Interviewer: The target is a DUF2283 domain-containing protein from Mesorhizobium, possibly a single domain of it: MRRTTKALPFVPTEIHVSTFEDEKGLLGILSIQTTEGILDLALDLTTADAVANAVKEIRSKLAPER

The starting antibody Fv, numbered sequentially along each chain: VH: QVQLVESGAEVKKPGSSVKVSCKASGGSLRNYVISWVRQAPGQGPEWMGGILPIFGRSKYAPKFQGRVTITADDFAGTVYMELSSLRSEDTAMYYCAKPGEGTSAFTMAVWGKGTTVTVSS VL: QSVLTQPPSVSAAPGQKVTISCSGSSSNIGRILVSWYQQLPGTAPKLLIYDNNKRPSGIPDRFSGSKSGTSATLGITGLQTGDEADYYCGTVDISQDAVPVFGGGTKLTVL

A model of the two together, with the target as the first chain:
Amino acid sequence: MRRTTKALPFVPTEIHVSTFEDEKGLLGILSIQTTEGILDLALDLTTADAVANAVKEIRSKLAPER
Amino acid sequence: QVQLVESGAEVKKPGSSVKVSCKASGGSLRNYVISWVRQAPGQGPEWMGGILPIFGRSKYAPKFQGRVTITADDFAGTVYMELSSLRSEDTAMYYCAKPGEGTSAFTMAVWGKGTTVTVSS
Amino acid sequence: QSVLTQPPSVSAAPGQKVTISCSGSSSNIGRILVSWYQQLPGTAPKLLIYDNNKRPSGIPDRFSGSKSGTSATLGITGLQTGDEADYYCGTVDISQDAVPVFGGGTKLTVL
Repeated sequence: MRRTTKALPFVPTEIHVSTFEDEKGLLGILSIQTTEGILDLALDLTTADAVANAVKEIRSKLAPER
Repeated sequence: QVQLVESGAEVKKPGSSVKVSCKASGGSLRNYVISWVRQAPGQGPEWMGGILPIFGRSKYAPKFQGRVTITADDFAGTVYMELSSLRSEDTAMYYCAKPGEGTSAFTMAVWGKGTTVTVSS
Repeated sequence: QSVLTQPPSVSAAPGQKVTISCSGSSSNIGRILVSWYQQLPGTAPKLLIYDNNKRPSGIPDRFSGSKSGTSATLGITGLQTGDEADYYCGTVDISQDAVPVFGGGTKLTVL
């Protein structure tokens, strides 16, 4: 039994970033600690923009007076 | 199960450089942050830096910035660490380490056996 | 330079319980998941506990982890002579760009 029968999602408890680089560019690791464990996402600029836009959309719906 | 093996022990003079390799067997390093950790005699582990080989990008601890270079050769399944301007306090055991499936990128779930670098004047 | 503080040594008799503390700050243990490592004499470190209190496959349940505030604790019950080792806590410090940090270690002697 790996979990209860209830569906995901995981609940975030802390979020932080760590950056990796070479001379020409950066890569970020977005670390999302959750109640079920940690999720690390490797993001370049393109994928970071995609995640940011999705989060903005969620935030917009959570704050409807805007 | 992935096993990590570092290159053999080295004795170096102050001011020189050392380059240590880390090879994997039983799996790939490509999608994991591979860390280099050193441990001086009688001391705790000290993270030097790491690389995510699929992107070829590295991160270094501030103490080692400018003296350490970490690289990867995806085809050989090998990660390298080069430490320059060696001093006597760089005498230590050097390990490569890899996270586990489902752990943080900085959780050192698999460690190599380690290799000794001795810097003597 | 680690900001994680551990007692230099602890000791207890076989069959007893011991705890090993790891003190940090709000920029590490206070927010970030903690790992513990066992280093038997002459060997590489081995992951013992991750994500504060989870055991990798093969680690017996007499090893446990917990944290409160900015401190973490490793508990070992039913001590065996084979448990004589150095024990290190580890986590990530986020005071600047996130980097892993380790404690200075605790030598466990089983008397």

Designer: All structures here are computed rather than measured, as is every verdict on whether an edit strengthens, weakens or maintains binding.

Interviewer: The first mutant combines VH Gly50 to Asn and Ser58 to Asn in CDR-H2 with Ser104 to Asn and Phe106 to Gly in CDR-H3. How does it fare?

Designer: It is inferior by the score to the starting design, which remains the parent. Neither has a reliable placement on the target, so contacts cannot say why.

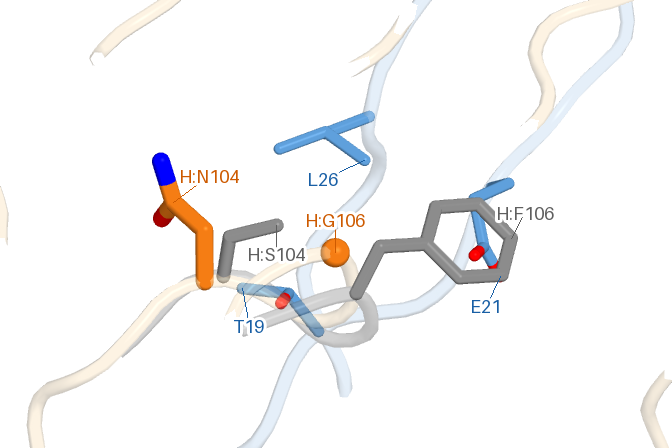
VH Ser104 to Asn and Phe106 to Gly near target Thr19, Glu21 and Leu26, with the parent laid onto the mutant's pose, old side chains gray, new ones orange and target residues blue. In every panel, a dashed line is a polar contact in that particular model; a bond that most other predictions lack is treated as absent in the text.

Interviewer: What about VH Ile51 to Tyr, Ser104 to Thr and Ala105 to Gly, with VL Arg31 to Tyr in CDR-L1?

Designer: Predicted affinity is lower. The binding mode stays uncertain, and no single edit can be blamed.

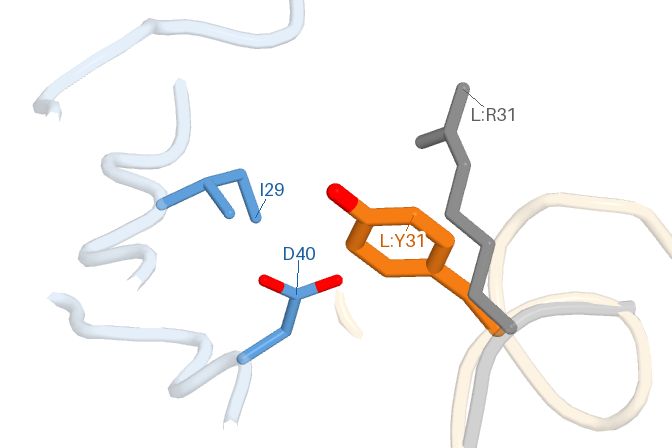
VL Arg31 to Tyr with target Ile29 and Asp40, the parent laid onto the mutant's pose.

Interviewer: And VL Asp97 to Tyr, in CDR-L3?

Designer: That is predicted to be harmful. An aromatic ring replaces a small acid, but there is no dependable interface to interpret.

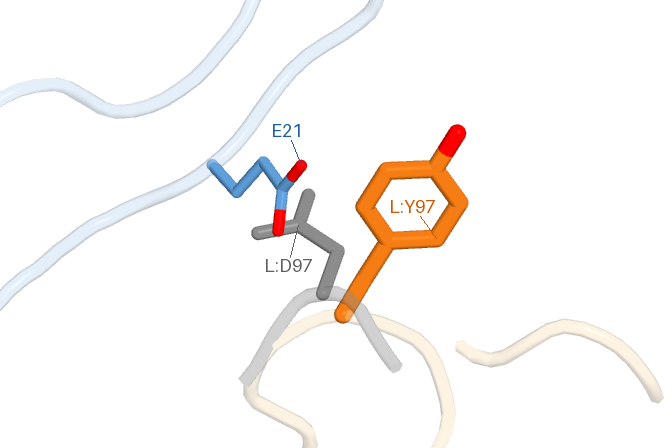
VL Asp97 to Tyr with target Glu21, the parent laid onto the mutant's pose.

Interviewer: VH Ser58 to Met together with Phe106 to His?

Designer: The pair is predicted to weaken binding. Again the Fv finds no convincing position, leaving the cause open.

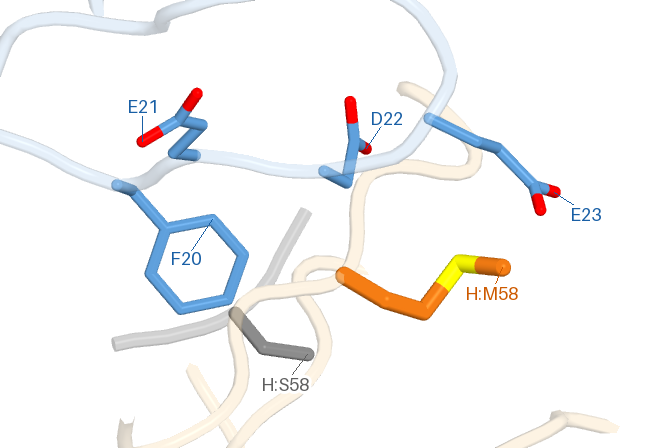
VH Ser58 to Met with target Phe20, Glu21, Asp22 and Glu23.

Interviewer: What does VH Gly56 to Arg do in CDR-H2?

Designer: It is inferior by the score. Replacing glycine can strain a loop, though with the docking unresolved that is only a guess.

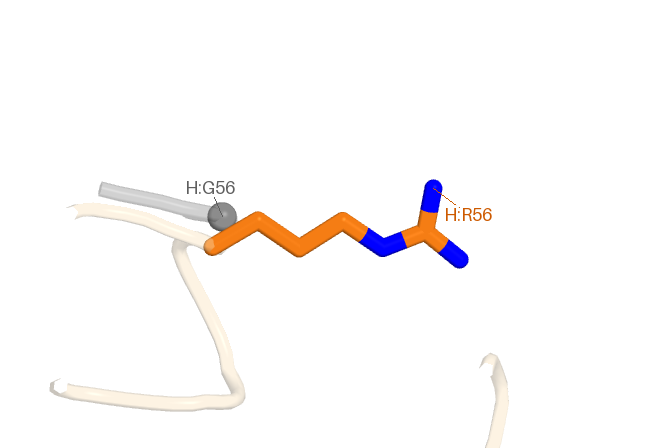
VH Gly56 to Arg, with no target residue near enough to draw.

Interviewer: And next door, VH Arg57 to Lys?

Designer: This is predicted to strengthen binding, and the mutant becomes the parent. Where the arginine version had no trustworthy pose, this one settles onto the target's strands. The lysine lies against target Phe20, Glu21, Asp22, Leu26 and Leu27, forming a salt bridge with Asp22 and a hydrogen bond to the Gly25 backbone. Both side chains are positive, so shape probably matters: lysine offers a flexible hydrocarbon stem with a more compact charged tip.

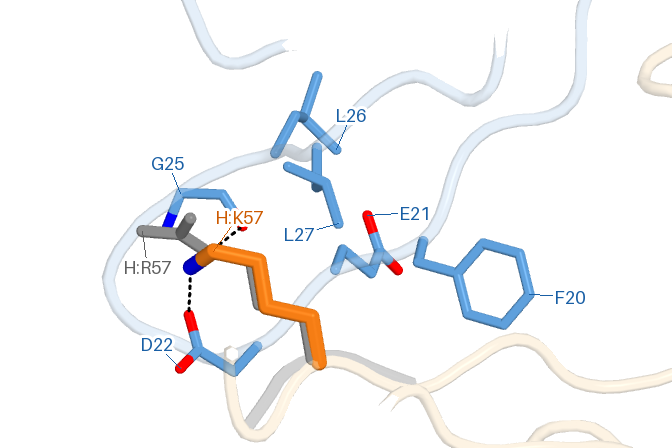
VH Arg57 to Lys with target Phe20, Glu21, Asp22, Gly25, Leu26 and Leu27.

Interviewer: From there, VH Leu52 to Ile in CDR-H2 and Ala105 to Ile in CDR-H3?

Designer: Predicted affinity is higher, and both edits carry forward. VH Leu52 only grazed target Phe20, Leu27, Ile29 and Ala42, whereas isoleucine rests firmly on Phe20. VH Ile105 keeps alanine's backbone hydrogen bond to target Asp40 and adds packing against Ile29 and Asp40, although VH Phe106 loses its contact with target Ser18. Fuller hydrophobic packing plausibly helps, but the credit belongs to the pair.

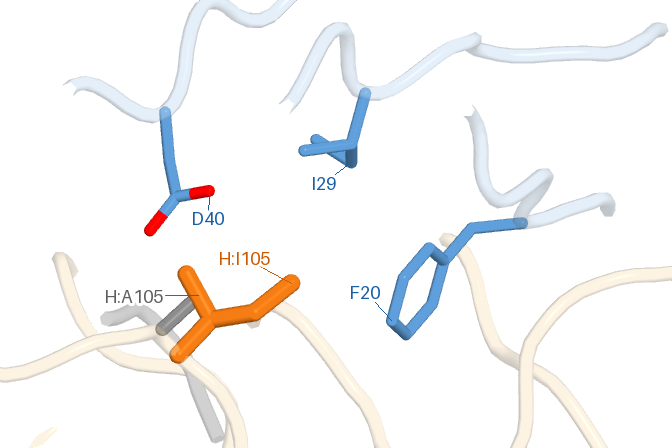
VH Ala105 to Ile with target Phe20, Ile29 and Asp40.

Interviewer: How about VH Lys59 to Glu in CDR-H2, with VL Leu33 to Arg in CDR-L1?

Designer: They are predicted to weaken binding greatly, and the pose becomes unreliable. In the parent, VH Lys59 hydrogen-bonds to target Ser18 and the Thr19 backbone while leaning on Phe20. VL Leu33 sits against target Gln33 and Ile38, with a backbone hydrogen bond to Gln33. One edit reverses a charge near acidic target residues, and the other puts a charge into a packed spot. Either could be responsible.

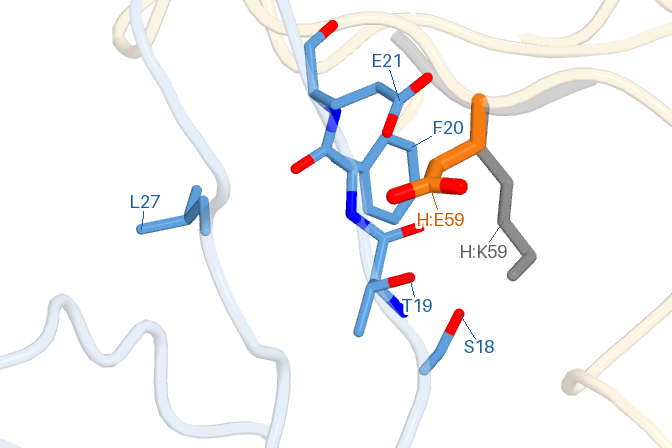
VH Lys59 to Glu with target Ser18, Thr19, Phe20, Glu21 and Leu27, the mutant laid onto the parent's pose.

Interviewer: Suppose VH Lys57 to Arg comes with VL Asp97 to Ser?

Designer: That mutant is inferior by the score. Arginine keeps the salt bridge to target Asp22 and still meets Phe20, Gly25 and Leu27, but loses the Gly25 hydrogen bond and the packing along Glu21, Asp22 and Leu26. VL Asp97 lay against target Ser18 and Thr19, hydrogen-bonding to Thr19's side chain and backbone. Serine, perhaps too short, holds no lasting contact. Both losses may contribute.

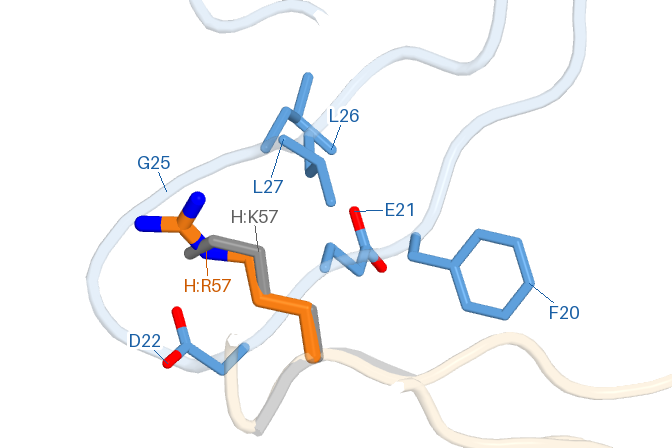
VH Lys57 to Arg with target Phe20, Glu21, Asp22, Gly25, Leu26 and Leu27.

Interviewer: VL Pro56 to Ala, in CDR-L2?

Designer: It is predicted to be harmless, with essentially no change, and the parent keeps proline. Neither residue engages the target consistently.

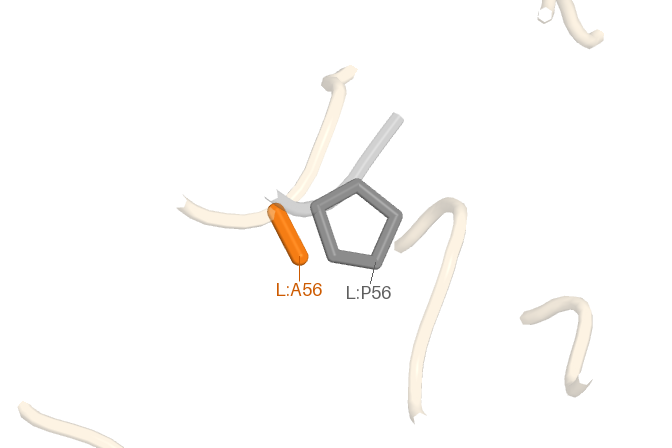
VL Pro56 to Ala, with no target residue near enough to draw.

Interviewer: What happens with VH Lys57 to Tyr?

Designer: Predicted affinity is far lower, and the model can no longer place the Fv with confidence. Tyrosine cannot make lysine's salt bridge to target Asp22, and its rigid ring probably fits poorly where the flexible chain ran past Phe20 and Leu27.

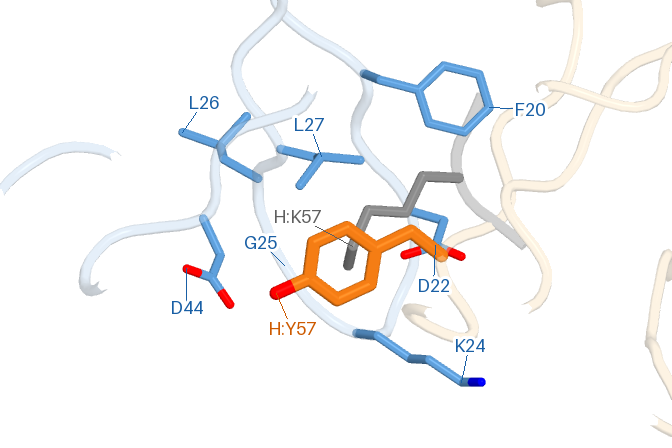
VH Lys57 to Tyr with target Phe20, Asp22, Lys24, Gly25, Leu26, Leu27 and Asp44.

Interviewer: And VH Ser58 to Trp, plus Thr103 to Arg in CDR-H3?

Designer: The combination is predicted to be very harmful. VH Ser58 made a backbone-to-backbone hydrogen bond with target Glu21, and VH Thr103 just brushed target Asp40. With both enlarged, no clear pose survives. Crowding is possible, but the edits cannot be separated.

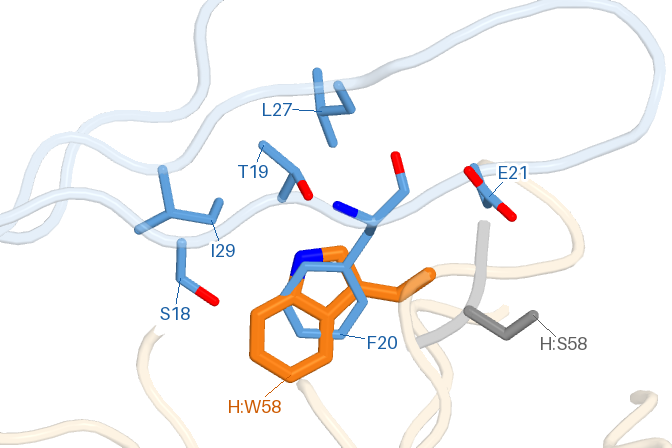
VH Ser58 to Trp with target Ser18, Thr19, Phe20, Glu21, Leu27 and Ile29, the mutant laid onto the parent's pose.

Interviewer: What of VH Gly50 to Ala?

Designer: It is superior by the score and becomes the parent. Glycine hardly reached target Phe20, while alanine's methyl group presses against it, and VH Ile105 now contacts that ring too. The methyl seems to fill a small gap, tightening the hydrophobic cluster around Phe20.

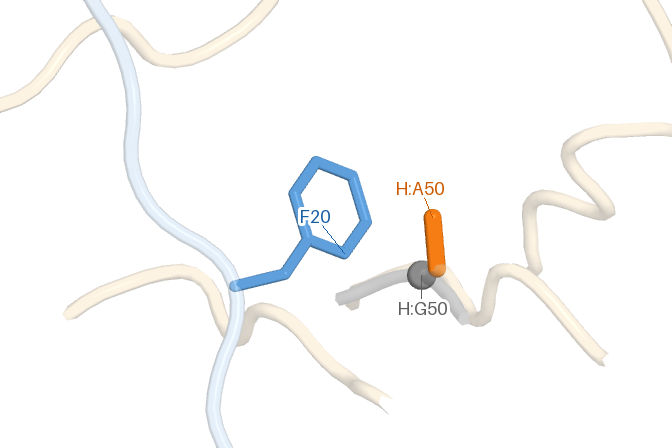
VH Gly50 to Ala with target Phe20.

Interviewer: And VH Ser58 to Leu alone?

Designer: Binding is predicted to weaken sharply. The backbone hydrogen bond to target Glu21 persists, so the contacts don't explain the drop. Every larger residue tried here appeared in an inferior mutant, which suggests a preference for something small, though only leucine was tried by itself.

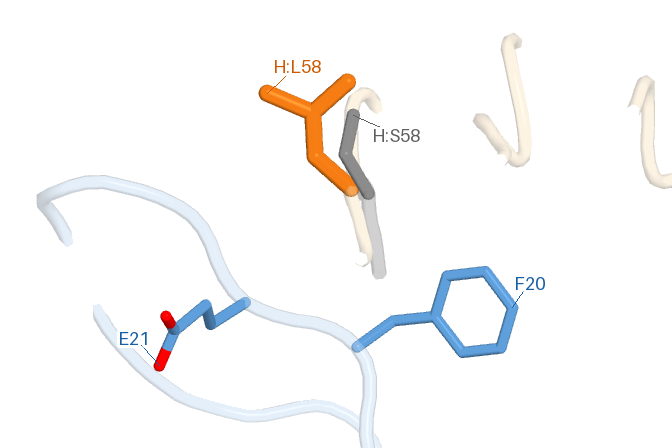
VH Ser58 to Leu with target Phe20 and Glu21.

Interviewer: Now take VH Phe55 to Tyr in CDR-H2, Phe106 to Tyr and Thr107 to Ile in CDR-H3, and VL Asp97 to Asn.

Designer: Together they are predicted to be helpful, and all enter the parent. VH Tyr55 covers target Leu27 and Ala42, as phenylalanine did. VH Tyr106 trades packing on target Phe20 for a hydrogen bond to Ser18, and VH position 107 has no stable contact before or after. VL Asn97 keeps the hydrogen bonds to target Thr19 and the contact with Ser18, but packs less against Thr19.

Elsewhere, VH Lys59 loses its bond to the target's Thr19 backbone, VH Ile105 leaves target Ile29, and VL Ile32 leaves target His16. The new hydrogen bond or the removed negative charge might outweigh those losses, but neither is isolated.

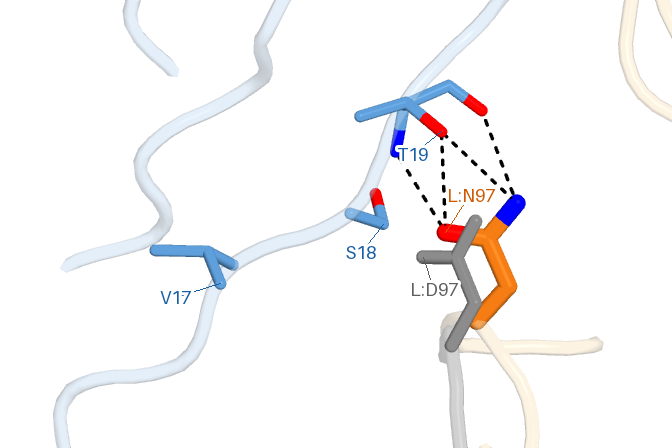
VL Asp97 to Asn with target Val17, Ser18 and Thr19.

Interviewer: How does VL Arg31 to Tyr do by itself?

Designer: Predicted affinity is lower. Tyrosine still lies against target Glu14, but arginine's salt bridge to it disappears, along with a backbone hydrogen bond to target Gln33. VL Leu33 gains contact with target Ile38, apparently too little to replace those polar interactions.

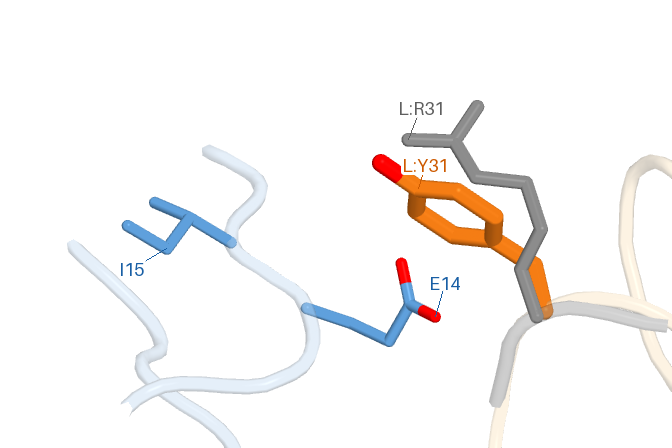
VL Arg31 to Tyr with target Glu14 and Ile15.

Interviewer: And VH Tyr55 to Ser, Lys57 to Thr and Lys59 to Arg, with VL Asp51 to Ser in CDR-L2?

Designer: That mutant is far inferior by the score and has no credible docking. It removes the ring over target Leu27 and Ala42, and the lysine paired with target Asp22. It also alters the lysine at target Ser18 and Phe20, while VL Asp51 only skimmed target Gly37 and Ile38. Losing VH Lys57 is a likely contributor, given the tyrosine result, but the blame cannot be apportioned.

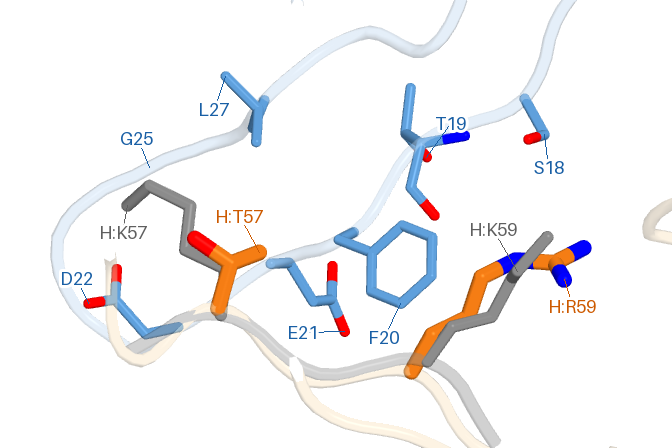
VH Lys57 to Thr and Lys59 to Arg with target Ser18, Thr19, Phe20, Glu21, Asp22, Gly25 and Leu27, the mutant laid onto the parent's pose.

Interviewer: Which design is best overall?

Designer: The current parent, far superior by the score to the start, with a moderately confident predicted interface. It carries VH Gly50 to Ala, Leu52 to Ile, Phe55 to Tyr, Arg57 to Lys, Ala105 to Ile, Phe106 to Tyr and Thr107 to Ile, plus VL Asp97 to Asn.

Its sequence is: VH: QVQLVESGAEVKKPGSSVKVSCKASGGSLRNYVISWVRQAPGQGPEWMGAIIPIYGKSKYAPKFQGRVTITADDFAGTVYMELSSLRSEDTAMYYCAKPGEGTSIYIMAVWGKGTTVTVSS VL: QSVLTQPPSVSAAPGQKVTISCSGSSSNIGRILVSWYQQLPGTAPKLLIYDNNKRPSGIPDRFSGSKSGTSATLGITGLQTGDEADYYCGTVDISQNAVPVFGGGTKLTVL

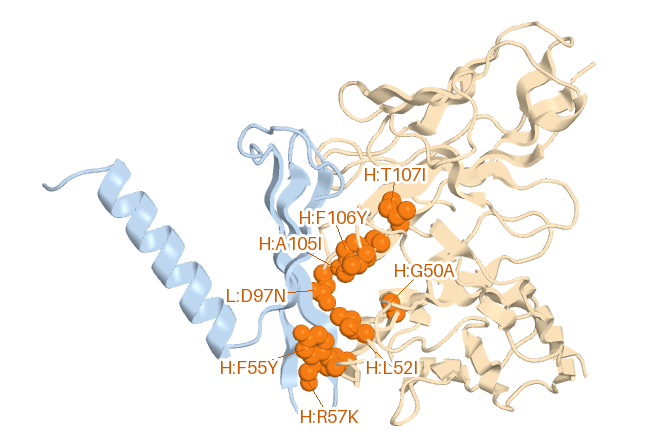
The whole final complex, target pale blue and binder pale orange, with side chains that differ from the start as orange spheres.

Interviewer: So what does this target want from a binder?

Designer: The predictions favor close hydrophobic packing around target Phe20, from VH Ala50, Ile52 and Ile105 and the stems of Lys57 and Lys59, with an aromatic VH residue 55 over target Leu27 and Ala42. They favor positive charges facing the target's acids: lysine specifically at VH 57 for Asp22, and arginine at VL 31 for Glu14.

Hydrogen bonds complete the modelled interface. VH Lys59 and Tyr106 reach target Ser18, and VL Asn97 reaches target Thr19. The backbones of VH Ser58, VH Ile105 and VL Leu33 bond to target Glu21, Asp40 and Gln33, respectively.

The predictions argue against tyrosine in place of either salt-bridging residue and against bulk at VH 58. More tentatively, since those edits came with others, they disfavor an acid at VH 59, a charge at VL 33 and a shorter side chain at VL 97.